Student: A tryptophan on one of the target's helices stands out at this site. The protein is tRNA (Adenine22-N1)-methyltransferase from Peptococcus, possibly just one domain.

Target: MSLSERLEAIAAYVPKGGTLADIACDHALLARSLTARGHVSKAIAADLRAEPLRRAKVAAQSEGLSSERLIFRQGNGLEILAPGECDVIVISGVGGKLIQKMLDQVPQVVDQAKRLILSPQRSPWMVRRWASEHQFRIVDERVIMENGYFYEVIVLEPGSAGPPLSDVAIHLGPVLAAGEDLFTRQYLAWRKEADQRALAHMRKVAAENPAVQAKIDYLLCIWQSWEEEYDGFNG

Starting binder, a 71-residue minibinder: MSRIDRLIEFLREAFAGDESLLELLIDMIQENADEYEDDDDEADSRILYYVDFFLGDDYDDEFDEFLASIR

A model of the two together, with the target as the first chain:
């Protein structure tokens, strides 16, 4: 069984030998693959929906995966976990707002995790804002293109967060903003070009709308700060 | 009705914000659909980026469900 490039990127951040929670798992491809590889000692795959879990159970049985090593739970977000039950919690395939809600609802589970690996479908900035507001630090970030969409993977660990993240760090990602590899630089260039187009449109109506002017000011501040803090495209 | 037309119709019905922001977003959606008419993935990627930017904290699960229904 092969994983998508996005799921392989997530898998690469899962420490070998630990215990994994695959939350909102859908068909549990990540948990099934890492269990089959012997990469994790135990995995818990959870989804609110019964049908994806049923299909995942059937697939796991046909793959010979032990029910002692791969456990399926139906339930809402992180509520299906006991504190300290899993070393690593993965949440992918849902929007950043829902990820934030899941993390906020069960702090006793979140506070005991050794690593959070989060890959939002949208609004990765909400995940970074959450980390900045809690005792979690961003230890790595990666961007993947899959089926024409950019997806970010944001890796968090407990610990002193230090100073709050700047607006540029929240908007672009502190690791991605500093990234020097070609693909990350292409992603940042794509982001900048998209924001420049938004600025051009917003300027047409800014004089009559303070909310539009605020968005203009925000984007100009982001890219000016990026040039100053990260030296643009040349570190 | 195209996916883009359905998205615009959804935004006109569901968007509770400033009318000038809505019209700005619709203009950007249409421009990107036209510019990338032979590349649905690029068009969608830019459109979703702008929708996320302009909605900010205000989007909800209903918007995510709608996007899944047309993709």
């Amino acid at each position: 069984m092969s994983l998508s490039e996005r799921l392989e990127a997530i898998a690469a951040y899962v420490p070998k030998g630990g215990t994994l929670a695959d939350i909102a798992c859908d068909h549990a491809l990540l948990a099934r693959s890492l269990t089959a590889r012997g990469h994790v000692s135990k995995a818990i795959a959870a989804d609110l929906r019964a049908e994806p879990l049923r299909r995942a159970k059937v697939a796991a049985q046909s793959e010979g995966l032990s029910s002692e090593r791969l456990i399926f739970r139906q339930g809402n977000g992180l509520e299906i976990l006991a504190p300290g039950e899993c070393d690593v919690i993965v949440i992918s395939g849902v929007g950043g707002k829902l990820i934030q809600k899941m993390l906020d609802q069960v702090p006793q589970v979140v506070d005991q995790a050794k690593r959070l690996i989060l890959s939002p479908q949208r609004s990765p900035w909400m995940v970074r804002r959450w980390a900045s507001e809690h005792q979690f630090r961003i230890v790595d970030e990666r961007v993947i293109m899959e089926n024409g969409y950019f997806y970010e993977v944001i890796v968090l660990e407990p610990g002193s967060a230090g100073p709050p993240l700047s607006d540029v760090a929240i908007h672009l990602g502190p690791v991605l903003a500093a990234g020097e590899d070609l693909f990350t630089r292409q992603y940042l260039a794509w982001r900048k070009e998209a924001d420049q187009r938004a600025l051009a449109h917003m300027r047409k109506v800014a004089a009559e709308n303070p909310a539009v002017q605020a968005k203009i000011d925000y984007l100009l501040c982001i890219w000016q700060s990026w040039e100053e803090e990260y030296d643009g495209f040349n570190g | 009705m195209s996916r883009i037309d359905r998205l615009i119709e959804f935004l006109r019905e569901a968007f509770a914000g400033d009318e000038s922001l809505l019209e700005l977003l619709i203009d950007m959606i249409q421009e990107n659909a036209d510019e990338y008419e032979d590349d649905d993935d690029e068009a969608d990627s830019r459109i979703l980026y702008y929708v996320d930017f302009f909605l900010g904290d205000d989007y909800d699960d209903e918007f995510d469900e709608f996007l899944a229904s047309i993709r």

What meets that tryptophan?

Tutor: That is the target's W190, and the binder's E42, R46 and Y49, all on helix 3, gather around it. Helix 2 lies along the target's H201 and V205. All structures and outcomes here are computed, with no experimental measurement behind them. Each trial is compared with the reference, the best design so far.

Student: What does the swap Y36W do in binder helix 2?

Tutor: It is predicted to bind worse. Both rings only graze the target's R197, so the larger one adds little. Elsewhere, binder L21 loses its packing on target V212, though that may not be the cause.

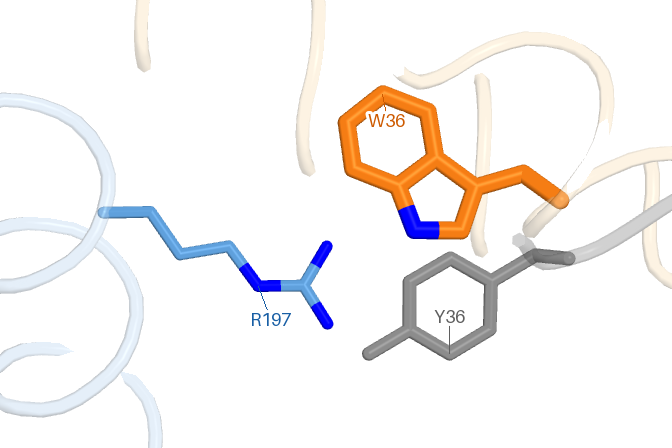
Y36W beside R197, with the old side chain gray, the new one orange and target residues blue. Dashes in these pictures mark polar contacts in a single prediction; the text follows the consensus of the predictions, so the two can differ.

Student: And D60G, in the loop after helix 3?

Tutor: Predicted affinity is about the same. The aspartate merely brushes target K97, and the glycine brushes R122. Binder D57 loses its salt bridge to target R129 without apparent cost. The starting design remains the reference.

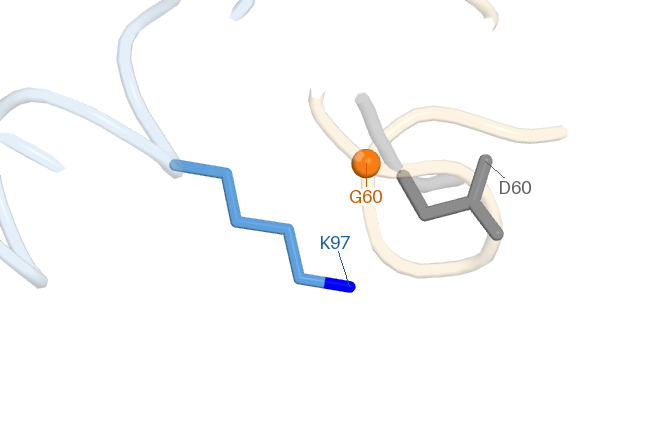
D60G with the target's K97.

Student: What about Y49E, in helix 3?

Tutor: The modelled interaction hardly changes. The tyrosine packs against the target's W190, R191, A194 and D195, and hydrogen-bonds to R191 and D195. Glutamate still rests on W190 and forms a salt bridge with R191, which may compensate for the lost ring.

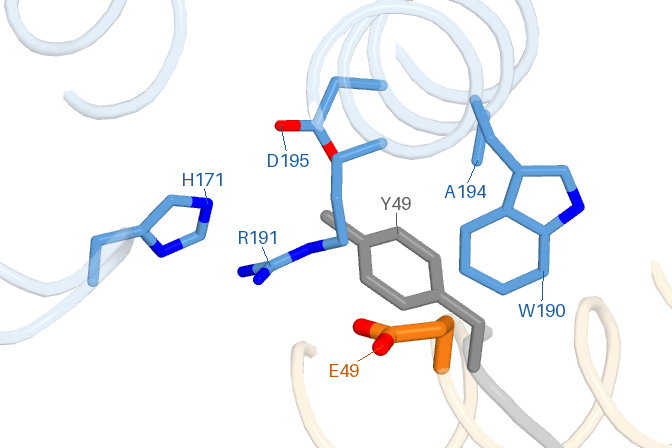
Y49E among the target's W190, R191, A194 and D195.

Student: How does E35L fare in helix 2?

Tutor: It is predicted to be harmless. A salt bridge to target R197 gives way to a faint touch from leucine, so that charge pair seems dispensable.

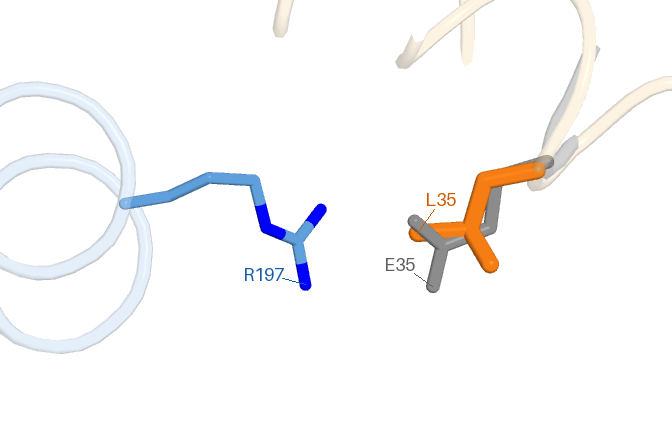
E35L next to the target's R197.

Student: And Y50N, in helix 3?

Tutor: Predicted affinity increases, and this becomes the reference. The tyrosine packs on target A194 and A198 and hydrogen-bonds to the A194 backbone, whereas asparagine scarcely reaches either. Perhaps removing the ring lets the helices settle differently: binder S20 now packs on target V205, and S45 on Y149. Other contacts disappear, though, so the reason is uncertain.

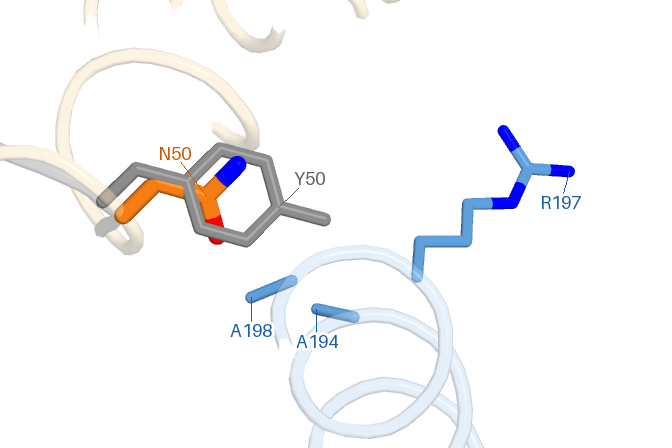
Y50N facing the target's A194, R197 and A198.

Student: With N50 in place, what does Y59Q do in the loop?

Tutor: It is predicted to bind about equally well. The backbone hydrogen bond to target K97 survives. Glutamine gives up the ring's packing on K97, but hydrogen-bonds to R122 and S123 and lies against M126, apparently an even trade.

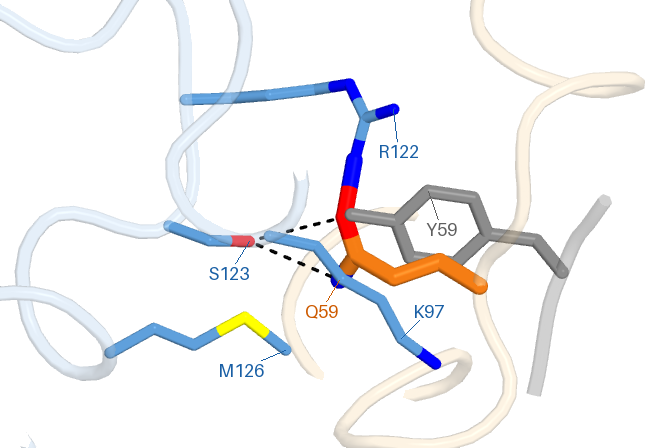
Y59Q with the target's K97, R122, S123 and M126.

Student: Suppose D27T in helix 2, L48P and D57Y in helix 3, and A68R in helix 4 come together?

Tutor: The modelled interaction gets much weaker, and the pose shifts. Binder T27 gains packing on target H201, while R68 only skims L98. P48 loses the leucine's contact with target Y149, and proline can disrupt a helix. Y57 lies on target W125 and R129, but lacks the aspartate's salt bridge to R129 and its backbone bond to K97. No single swap can be blamed.

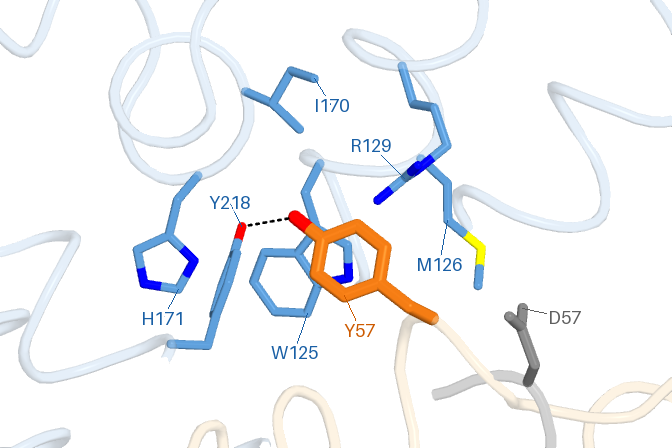
D57Y near the target's W125 and R129, with the old binder laid onto the new pose.

Student: What about L48E alone?

Tutor: That swap is predicted to be neutral. Glutamate packs on target Y149 as leucine does, and adds a hydrogen bond to it. The position evidently tolerates a polar side chain, but the reference keeps its leucine.

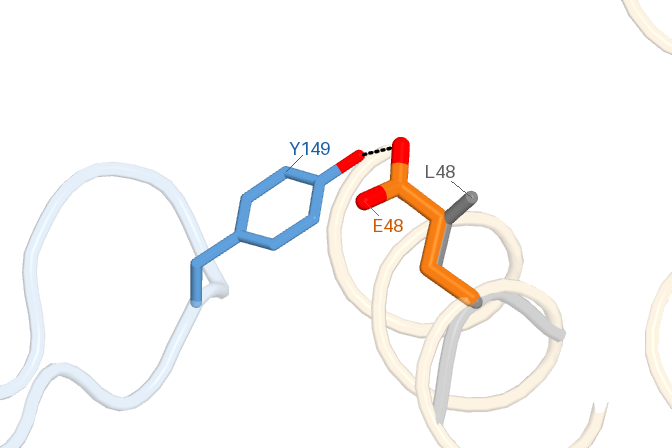
L48E against the target's Y149.

Student: How about S45L and R46K in helix 3, Y59I in the loop and L67Q in helix 4?

Tutor: Predicted affinity decreases sharply. Binder L45 extends the serine's packing from target Y149 to F150 and W190, and K46 keeps the arginine's contact with W190 and salt bridge to E193. However, I59 loses hold of target K97, and Q67 largely lets go of R122. Those losses may outweigh the added packing, but the swaps aren't separated.

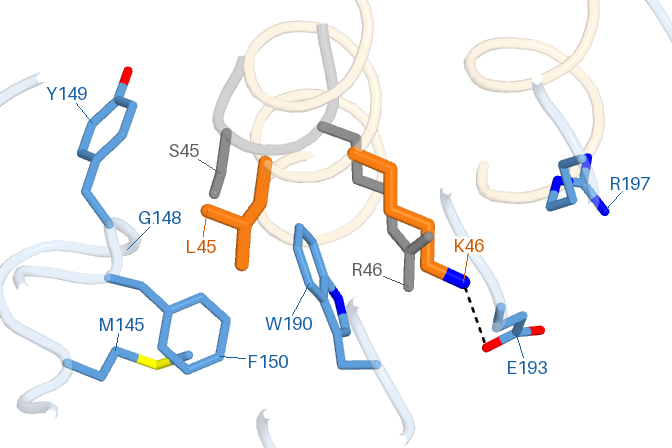
S45L and R46K near the target's Y149, F150, W190 and E193.

Student: And Y49W, D57W, Y59N and L67H together?

Tutor: That design is predicted to bind far worse. Binder W49 still packs on target W190 and R191 and bonds to D195, but loses the hydrogen bond to R191. W57 leaves target K97 and R129 for K215 and Y218. N59 preserves the contacts with K97, and H67 packs on Q121 as well as R122. The bulky tryptophans are plausible suspects, though neither is tested alone.

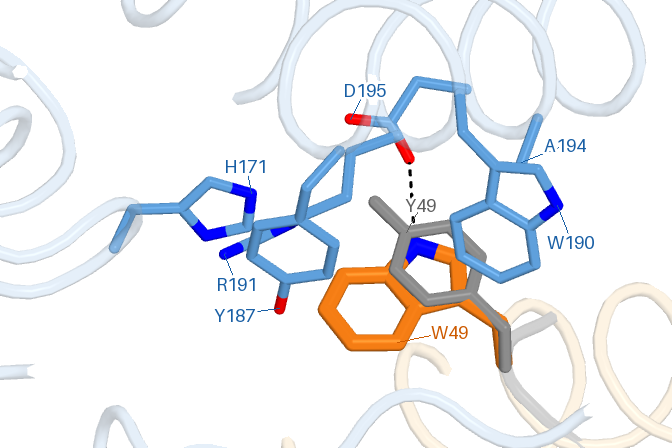
Y49W among the target's W190, R191 and D195.

Student: What happens with L21T and M28T in helix 2, plus Y49F and F53Q in helix 3?

Tutor: The combination is predicted to be very harmful, and no reliable binding arrangement emerges, so I can't describe new contacts. In the reference, binder L21 is marginal, M28 packs on target A198 and H201, and F53 nestles among H171, K215, Y218 and L219. Polar replacements may undermine that packing, while F49 lacks the tyrosine's hydrogen-bonding hydroxyl.

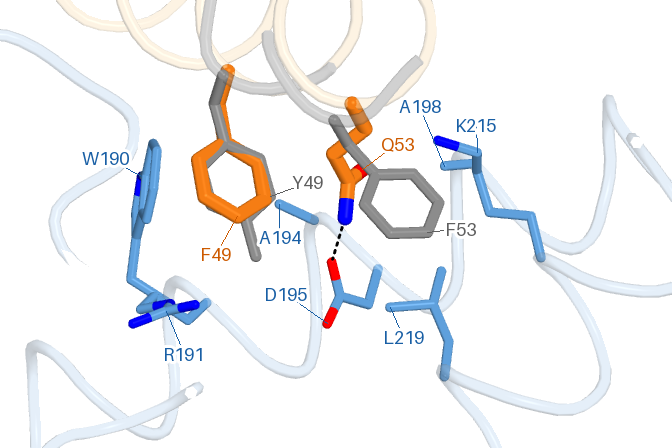
Y49F and F53Q with the target's W190, R191, D195, K215 and L219.

Student: Back in the loop, what does D60E do?

Tutor: Predicted affinity stays about level. The aspartate has no lasting contact in this reference, whereas the longer glutamate reaches target K97, R122 and M126. Binder L67 meanwhile comes off R122, possibly cancelling any gain.

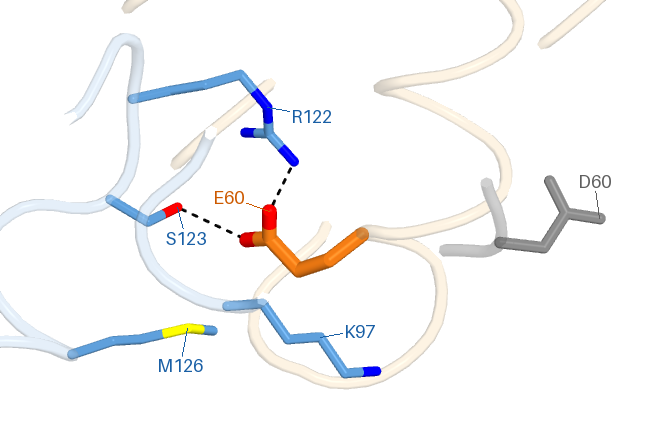
D60E near the target's K97, R122 and M126, with the old binder laid onto the new pose.

Student: And L21M, in helix 2?

Tutor: The modelled interaction is essentially unchanged. Leucine just skirts target N209 and V212, and the flexible methionine packs on V212, seemingly too little to matter.

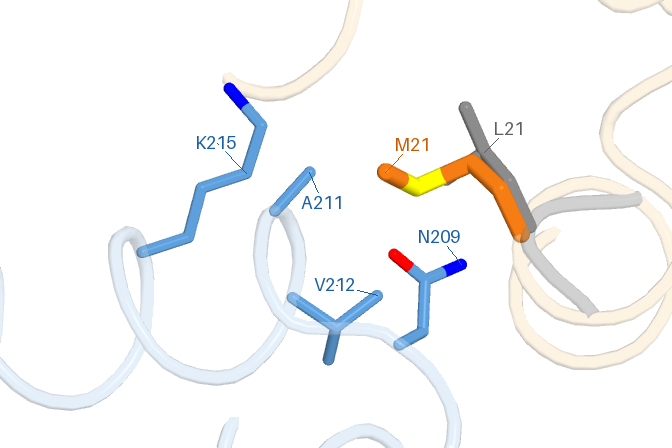
L21M beside the target's N209 and V212.

Student: What about D18E in the loop before helix 2, L48K and F54N in helix 3, and A68Y in helix 4?

Tutor: Predicted affinity decreases greatly, and the binder adopts a different pose. Its E18 loses the hydrogen bond to target N209, and K48 reaches Y151 as well as Y149. N54 abandons the phenylalanine's packing on target M202 and K215 for S123 and W125. Y68 finds a new patch, including target D47, V94 and L98. These contacts apparently can't replace the original fit.

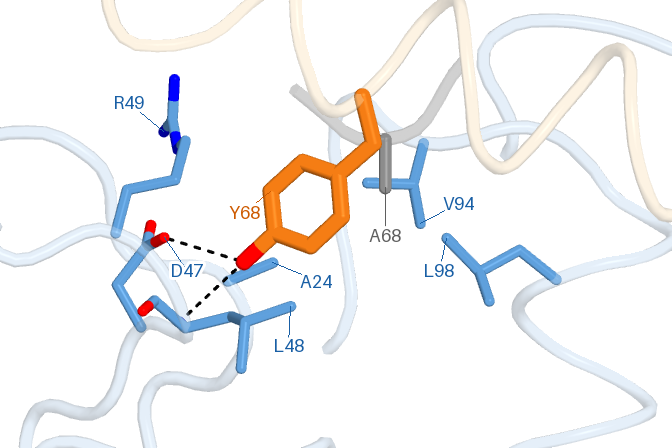
A68Y near the target's D47, V94 and L98, with the old binder laid onto the new pose.

Student: How does S45A do in helix 3?

Tutor: It is predicted to be harmless. Alanine packs on target Y149 just as serine does, suggesting the hydroxyl contributes little. The reference still carries only Y50N.

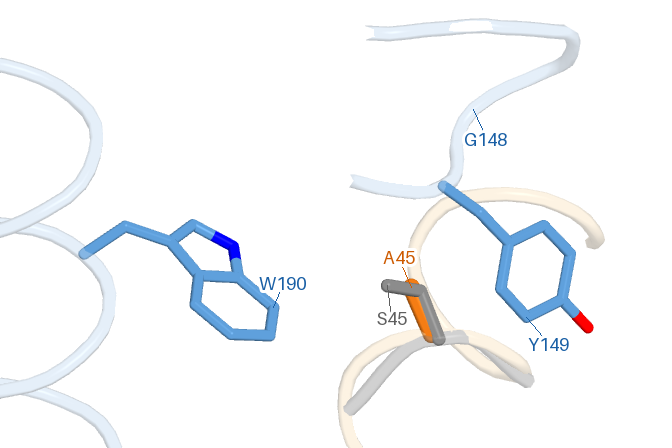
S45A with the target's G148, Y149 and W190.

Student: And N50L and Y59L, with F63Y in helix 4 and R71Y at the binder's tail?

Tutor: The modelled interaction gets stronger, making this the reference. Binder L50, like asparagine, makes only glancing contact with target A198. L59 stops packing on target K97, but its backbone bonds to both K97 and R122. Y63 packs on R122, where phenylalanine has no stable contact. Y71 loses the arginine's bond to the target's Q121 backbone and most of its contact with Y149. The engagement of R122 may help, but credit belongs to the set.

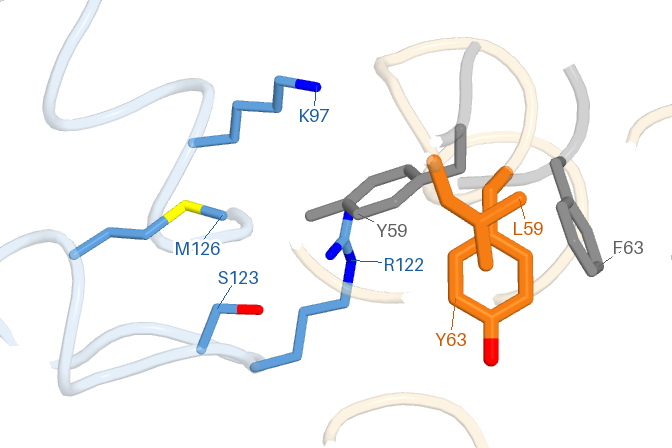
Y59L and F63Y with the target's K97, R122, S123 and M126.

Student: Which design is best overall?

Tutor: That last one, which carries Y50L, Y59L, F63Y and R71Y and is predicted to bind better than the start.

Final binder: MSRIDRLIEFLREAFAGDESLLELLIDMIQENADEYEDDDDEADSRILYLVDFFLGDDLDDEYDEFLASIY

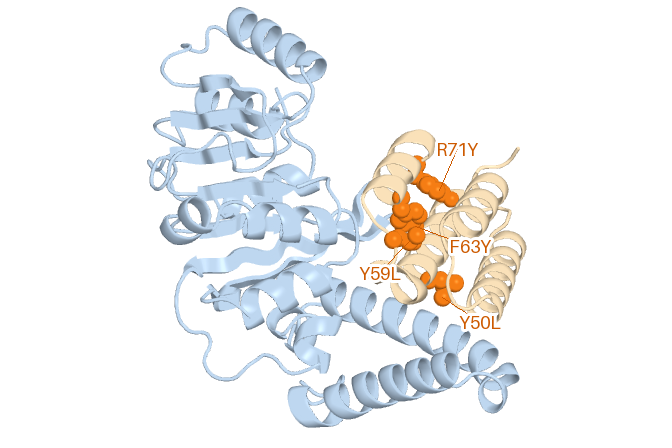
The final complex, target pale blue and binder pale orange, with changed side chains as orange spheres.

Student: So what does this target want from a binder?

Tutor: The predictions favor keeping hydrophobic packing: binder L24 and M28 around target H201, and F53 and F54 around K215. That is an inference, since none is swapped alone. Against target W190 and R191, position 49 accepts tyrosine or glutamate, while position 50 fares better with asparagine or leucine than in the tyrosine-bearing start.

The target's basic K97, K101, R122 and R129 are met by binder aspartates at 52, 57, 61 and 64, the backbone of 59 and the ring of Y63. Positions 21, 35, 45, 48 and 60 tolerate some variation.

The predictions argue against tryptophan at 36. Proline in helix 3, aromatics at 57 and polar replacements for F53 or F54 also look risky, though these appear only in combinations. Extra contacts alone don't guarantee higher predicted affinity.